Designing a minibinder against a rubrerythrin diiron-binding domain

The target is a rubrerythrin diiron-binding domain-containing protein from Chloroflexota: MDWNTPKGILRHGMSIERDGYNFYKQAAERASGERGKAMFLDLANQEEEHLRLLMAEYRALDAGEGWLPYEQAMGSDFPINPADPDLPGEEPPDDMPVFSPDREISLESDIAALAFGMETEEISRELYVQGAEETDDPRAKEAYKFLIDQEEKHYQLLQNTHDYLTDNQTWWDSEEYPFFIG

The starting binder has 74 residues in three helices: SDPDVEQEARRAFEDLVEYYRRIRDKRGGRLDYIYVAHQFFRAYIELAAAGASPEILRRVEREIDAVRRDIRRR

Backbone model:
Amino acid sequence: MDWNTPKGILRHGMSIERDGYNFYKQAAERASGERGKAMFLDLANQEEEHLRLLMAEYRALDAGEGWLPYEQAMGSDFPINPADPDLPGEEPPDDMPVFSPDREISLESDIAALAFGMETEEISRELYVQGAEETDDPRAKEAYKFLIDQEEKHYQLLQNTHDYLTDNQTWWDSEEYPFFIG
Amino acid sequence: SDPDVEQEARRAFEDLVEYYRRIRDKRGGRLDYIYVAHQFFRAYIELAAAGASPEILRRVEREIDAVRRDIRRR
């Protein structure tokens, strides 16, 4: 696979979103509080939605149909299972070492999980920014813009939560004023 | 921890560092660096899960920082 192609970028994006889904699921399982668990589960669900969007566009390109309009791609309802090992993913260059995408993550704390999440969101954002720059297709640009906006929101949420936990050494509870309202 | 799993992950990490340096020498594009960053992140995960020392994990972090600087410069 030539990964400088539209389909190659989409496959790489699906791989990152799958990594993120698996990570947030594990972070939710290990979260120290009820609010943290809910936040990580919500992030996992959003990674699944991103995976579905990317797959919809990938399938359209693979079928020779071109990029789908944004609204149509977002409305896709075909089933997707992020844990399915047969999902399209990146195909590394011949001499590139390959690391497993399904590795169980060692999480020492909620703060470590938040920092890890920020790194993942930044990598995906950089990919989608580059994807948007590589294409002249306005439908492709719209899809990437949506993903970029989503990754920026995820990063901000994780950063705000990270700073809160670092300063307070505890999760906010249901009675504390939410600091996620920006 | 599993010493055989850690040793395998460390060898793969070293191969990834070598690959990254070859891309830098050939002035690779942003997509190449984004892919490498993704693989360094996976390397961090595998090494941490295998019980790698903090010293080794910090070394992976330095490589991630380096490749991110290359992404920003491109």

The site combines two target helices, around His12 and Asp19 and from Phe116 to Gln130, with a proline-rich loop that includes Met96 and Phe99. The binder's second helix lies across both, its first meets the loop, and its third reaches target Glu119 and Glu122.

All structures and effects here are computed, and none has been confirmed by experiment. Each mutant is compared with the parent, the best design so far, and changes always refer to the binder.

1. Problem: Does Leu16Met + Arg30Leu make this a better binder? Solution: No, it is predicted to be a far worse one. In the parent, Leu16 on the first helix rests against target Met96, Pro97 and Phe99. Arg30 on the second forms a salt bridge with target Glu126 and a hydrogen bond with Gln130, neither of which leucine can make. The mutant cannot be placed reliably on the target, and either change could be responsible.

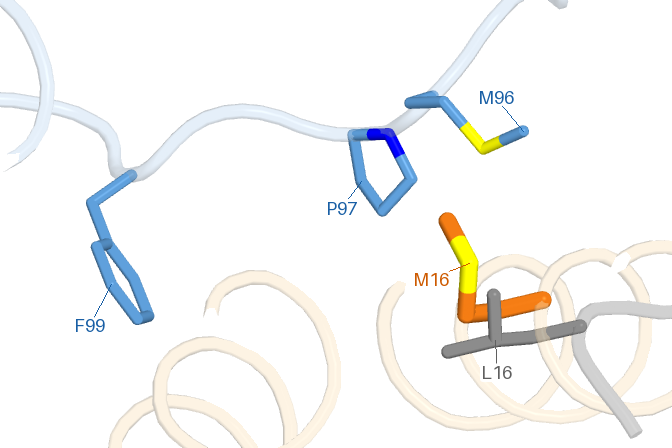
Leu16Met near target Met96, Pro97 and Phe99, with the old side chain gray, the new one orange and target residues blue. In every panel, a dashed line is a polar contact in that particular model; the text goes by what most predictions agree on, which may be fewer bonds.

2. Problem: Would the binder bind better or worse after Ala48Leu? Solution: Better, the prediction says. Ala48, late in the second helix, only grazes target Ser106, whereas leucine reaches target Phe116. Covering that aromatic ring with a larger nonpolar group probably explains the gain, although binder Ile45 gives up its own contact with it. This mutant becomes the parent.

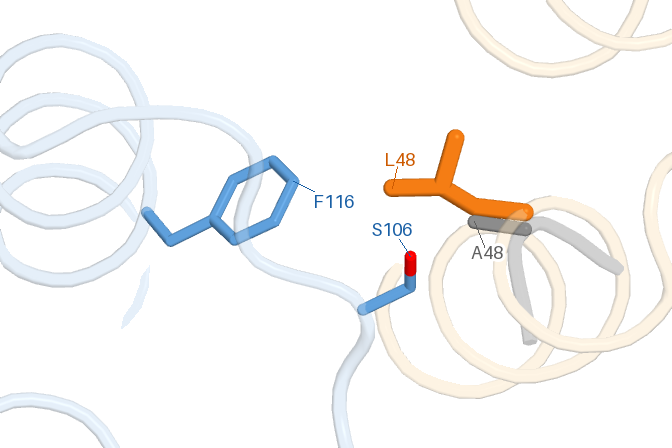
Ala48Leu with target Ser106 and Phe116.

3. Problem: Does Arg68Thr disrupt association with the target? Solution: No, predicted association is essentially unaffected. Arg68 on the third helix pairs with target Glu119, while the short threonine merely brushes target Ile123. The salt bridge seems dispensable, or is offset by new contacts such as a hydrogen bond from binder Gln39 to target Glu90. The parent keeps arginine.

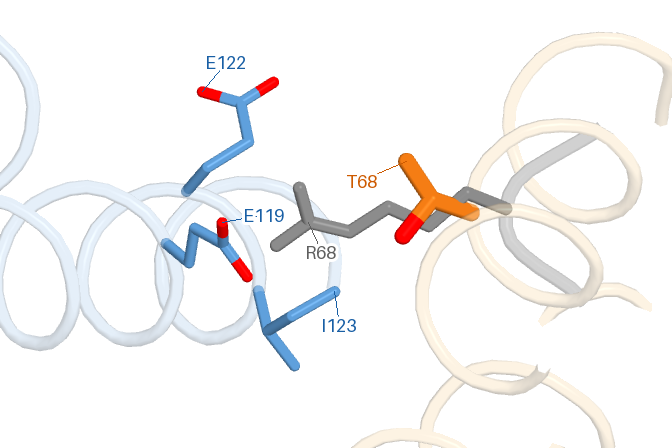
Arg68Thr with target Glu119, Glu122 and Ile123.

4. Problem: Would Ile34Glu + Gln39Phe + Ala43Trp outcompete the parent for the target? Solution: No, it is expected to lose badly. Along the second helix, Ile34 lies against target Glu126 and Leu127, Gln39 hydrogen-bonds to the backbone of target Phe99, and Ala43 touches that same residue. No dependable binding arrangement emerges for the mutant. Glutamate may be repelled by target Glu126, and the two new rings may crowd the loop, but these effects cannot be separated.

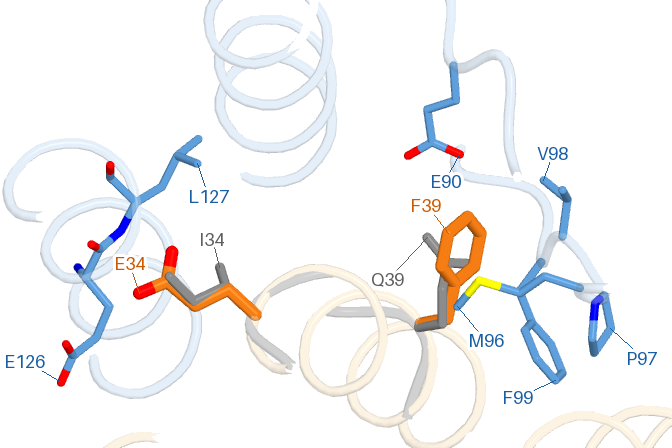
Ile34Glu and Gln39Phe laid onto the parent's pose, near target Glu90, Met96, Phe99, Glu126 and Leu127.

5. Problem: Does the Ala49Arg mutant lose affinity? Solution: No, predicted affinity is preserved. Ala49, near the end of the second helix, scarcely meets target Glu104 and Ser106. Arginine settles against Glu104 but also brings its positive charge near target Arg103, so benefit and penalty may cancel. The change is not kept.

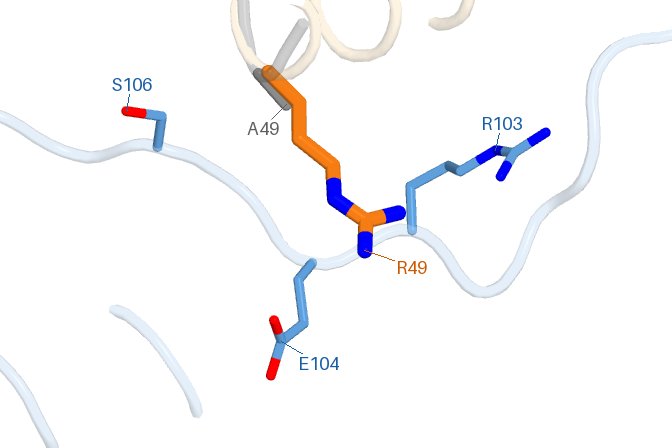
Ala49Arg with target Arg103, Glu104 and Ser106.

6. Problem: How does Tyr19His + Tyr35Thr change affinity? Solution: It probably lowers it sharply, going by the prediction. Tyr19 on the first helix covers target Pro93, Asp95 and Met96, and Tyr35 on the second nestles among target Trp3, His12, Glu90, Pro92 and Met96. Broad rings suit such proline-rich surfaces, and both replacements are smaller. The mutant's position on the target is uncertain, and the loss cannot be assigned to one tyrosine.

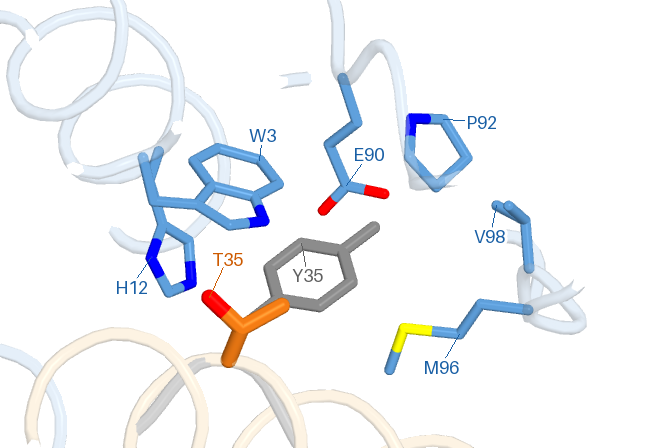
Tyr35Thr laid onto the parent's pose, near target Trp3, His12, Glu90, Pro92 and Met96.

7. Problem: Does Arg42His make this a better binder? Solution: No, a much worse one in the model. From the middle of the second helix, Arg42 forms salt bridges with target Asp19 and Glu90 and hydrogen bonds with target Ser15 and the Phe99 backbone. Histidine manages only a hydrogen bond to Asp19 and contact with Phe99. Shorter and mostly uncharged, it apparently cannot link the target's helix and loop as arginine does.

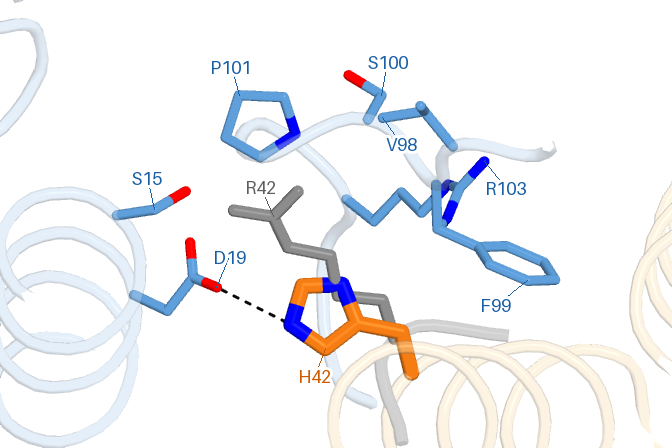
Arg42His with target Ser15, Asp19, Phe99 and Pro101.

8. Problem: Would the binder bind better or worse after Val5Ala + Ala43Met? Solution: Neither, binding is predicted to be similar. Position 5, early in the first helix, hardly reaches target Arg103 with either side chain. Met43 leans on target Phe99 as alanine does, which suggests room for a flexible side chain but little reward for it. The parent stands.

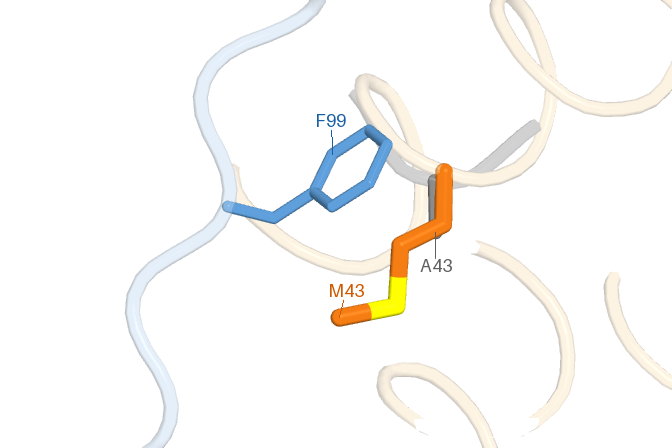
Ala43Met with target Phe99.

9. Problem: Does Arg42Tyr + Ile71Val disrupt association? Solution: Yes, modelled association is severely disrupted. Tyr42 still touches target Phe99 and Pro101, but trades both salt bridges for a hydrogen bond to target Gln26. On the third helix, Ile71 only skims target Glu126, while valine meets target Ile123. The binder shifts, and its Arg22 parts from target Asp95. Given the histidine result, losing Arg42 is the likelier cause.

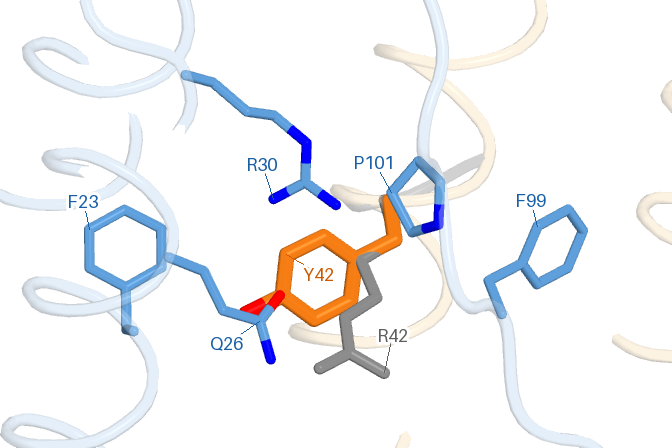
Arg42Tyr, with the old binder laid onto the new pose, near target Phe23, Gln26, Phe99 and Pro101.

10. Problem: Would Leu16Val + Arg42Ala + Ile71Ala outcompete the parent? Solution: No, it is predicted to fall far behind. Val16 loses leucine's hold on the target loop, Ala71 makes no lasting contact, and Ala42 touches only target Val98. Shortening Leu16 may contribute, but the result again fits a need for arginine's reach and charge between target Asp19 and Glu90.

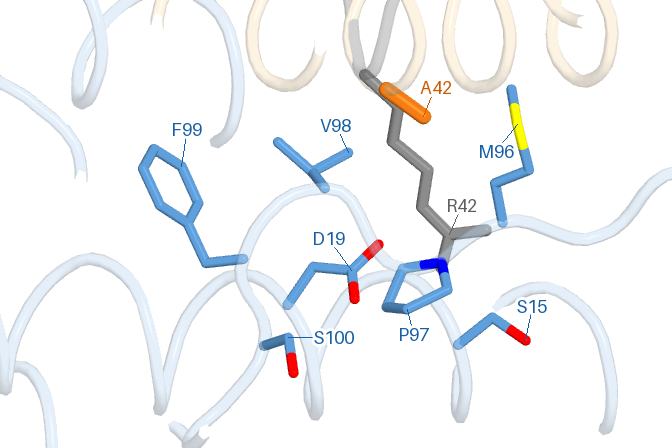
Arg42Ala with target Ser15, Asp19, Val98 and Phe99.

11. Problem: Does the Glu46Arg + Ile64Met mutant lose affinity? Solution: No, it gains predicted affinity. On the third helix, Met64 reaches target Glu119, where isoleucine has no stable contact. On the second, Glu46 gives up a salt bridge with target Arg103 and a hydrogen bond to the target Ser100 backbone, and its replacement puts two positive charges close together. These contacts do not readily explain the gain, though added positive charge may suit this acidic target overall. Both changes enter the parent.

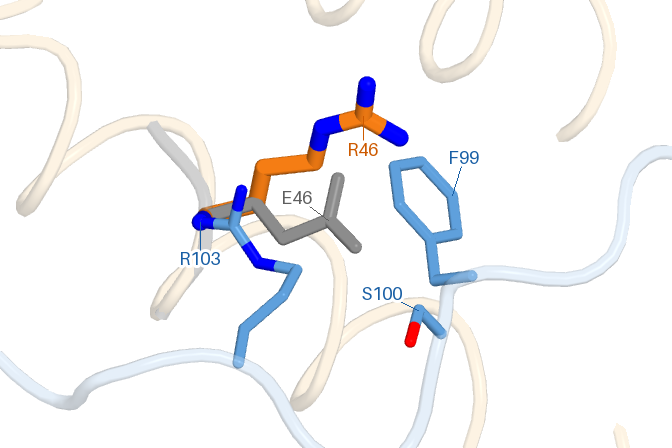
Glu46Arg with target Phe99, Ser100 and Arg103.

12. Problem: How does Ala12Leu + Phe41Leu + Tyr44Lys change affinity? Solution: The prediction is that it probably raises it. Leu12 on the first helix keeps alanine's contact with target Phe99, using a larger nonpolar group. On the second helix, Leu41 retains target Phe116, Glu119 and Ile123 but lets go of Thr120. Lys44 lies on target Phe116, as tyrosine does, and adds a salt bridge with Glu119. Lysine's hydrocarbon stem and charged tip suit that pair, though no single change can be credited. All three are carried forward.

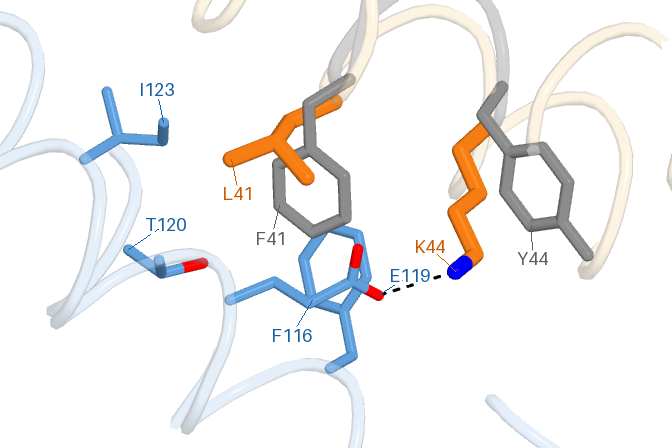
Phe41Leu and Tyr44Lys with target Phe116, Glu119, Thr120 and Ile123.

13. Problem: Does Asp15Glu + Ala37Leu make this a better binder? Solution: No, it is predicted to be no different. Position 15 on the first helix still touches target Pro97, and position 37 on the second still touches target Ile123. The longer side chains find no new partners, which may be why they add nothing. Neither is adopted.

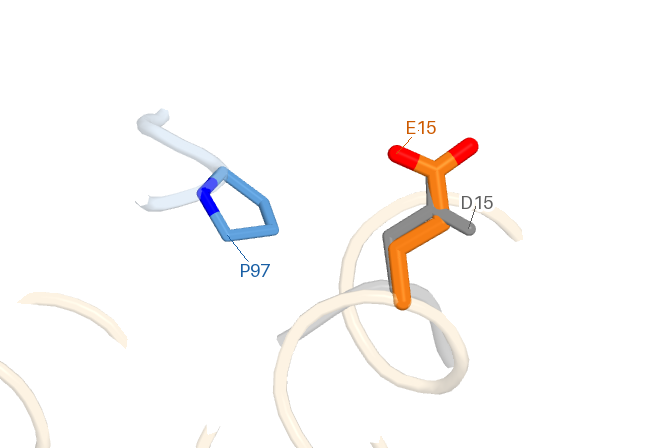
Asp15Glu with target Pro97.

14. Problem: Would the binder bind better or worse after Asp15Glu + Asp32Ala + Ala37Leu? Solution: Neither, it is expected to bind similarly. Glu15 and Leu37 repeat their contacts from the previous mutant, so the new element is Ala32, early in the second helix. It touches target Trp3 just as aspartate does, suggesting that the charge there matters little. The parent is unchanged.

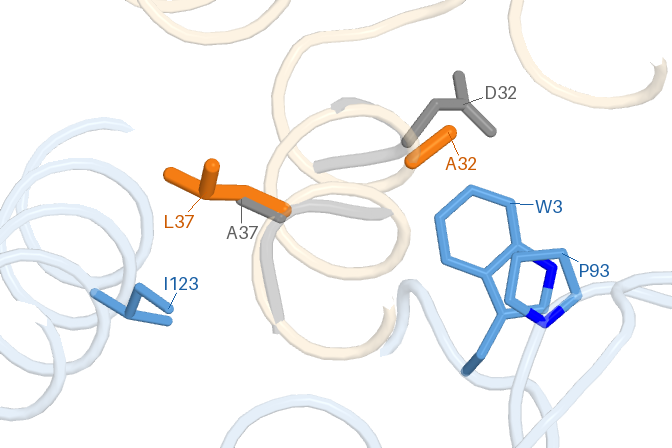
Asp32Ala and Ala37Leu with target Trp3, Pro93 and Ile123.

15. Problem: Does Glu8Ala + Asp32Ala + Tyr35Ile disrupt association? Solution: Yes, predicted association suffers heavily. Ile35 keeps target Trp3, His12 and Met96, but loses Pro92, Pro93 and tyrosine's hydrogen bond to the Glu91 backbone. Ala32 slips off target Trp3, and position 8 on the first helix hardly touches the target either way. Since Asp32Ala is tolerated in the previous mutant, the missing ring and hydroxyl of Tyr35 are the main suspects.

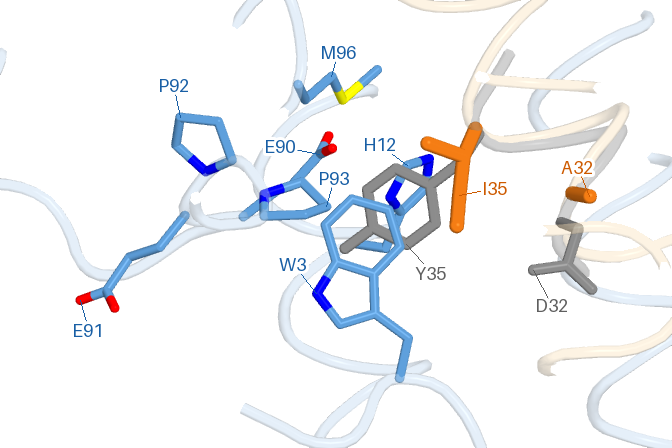
Tyr35Ile and Asp32Ala with target Trp3, His12, Glu91, Pro92, Pro93 and Met96.

16. Problem: Would Ala37Leu + Ile56Glu outcompete the parent? Solution: Plausibly not; they look evenly matched in the prediction. Leu37 again takes over alanine's contact with target Ile123, and position 56 on the third helix stays clear of the target with either residue. Extra bulk at 37 seems acceptable but unnecessary, and the parent remains.

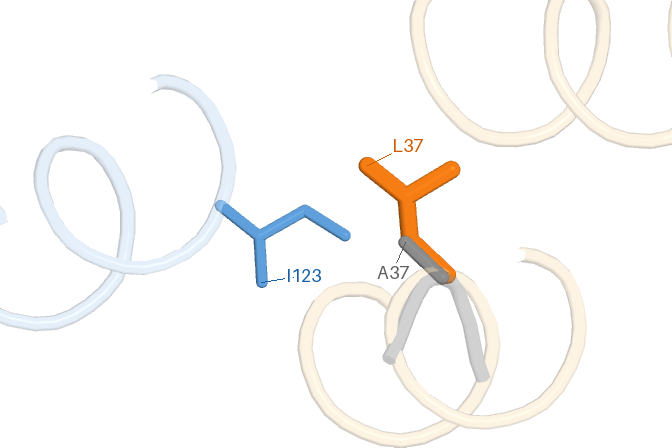
Ala37Leu with target Ile123.

The best design is mutant 12, which carries Ala12Leu + Phe41Leu + Tyr44Lys + Glu46Arg + Ala48Leu + Ile64Met. It is predicted to bind far better than the starting design, with a confidently modelled interface: SDPDVEQEARRLFEDLVEYYRRIRDKRGGRLDYIYVAHQFLRAKIRLLAAGASPEILRRVEREMDAVRRDIRRR

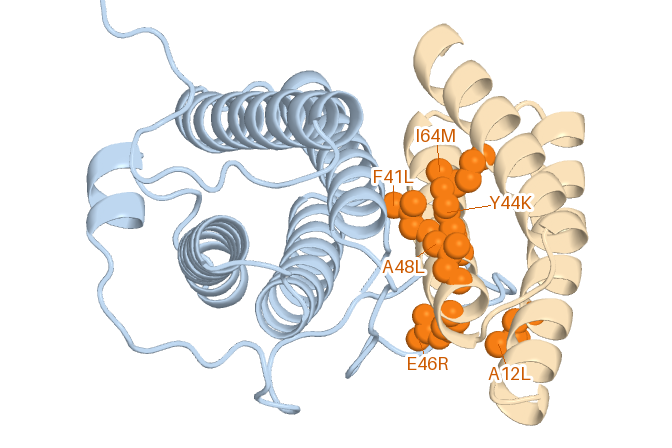
The whole final complex, with the target pale blue, the binder pale orange and side chains that differ from the start as orange spheres.

The predictions favor a binder whose second helix carries the interface. The clearest preference is for arginine at 42, bridging target Asp19 and Glu90. Tyrosine at 35 also appears important, spanning target Trp3, His12 and the loop prolines. Binder His38, never varied, hydrogen-bonds to target His12 and Asp19.

Around these anchors, the predictions favor nonpolar side chains on nonpolar patches: binder Leu12 on target Phe99, Leu41 on target Phe116 and Ile123, and Leu48, which ends up on target Leu107. Positive residues facing acids also feature, with binder Lys44 pairing with target Glu119 and Arg46 finally pairing with target Asp102, although each arrives alongside other changes.

Above all, the predictions argue against replacing binder Arg42 or shrinking Tyr35. Changes to binder Leu16, Tyr19, Arg30, Ile34 and Gln39, and tryptophan at 43, also call for caution, although they fare badly only in combinations. Longer side chains at binder positions 15, 37 and 49 bring no predicted benefit, and the charges at 32 and 68 appear optional.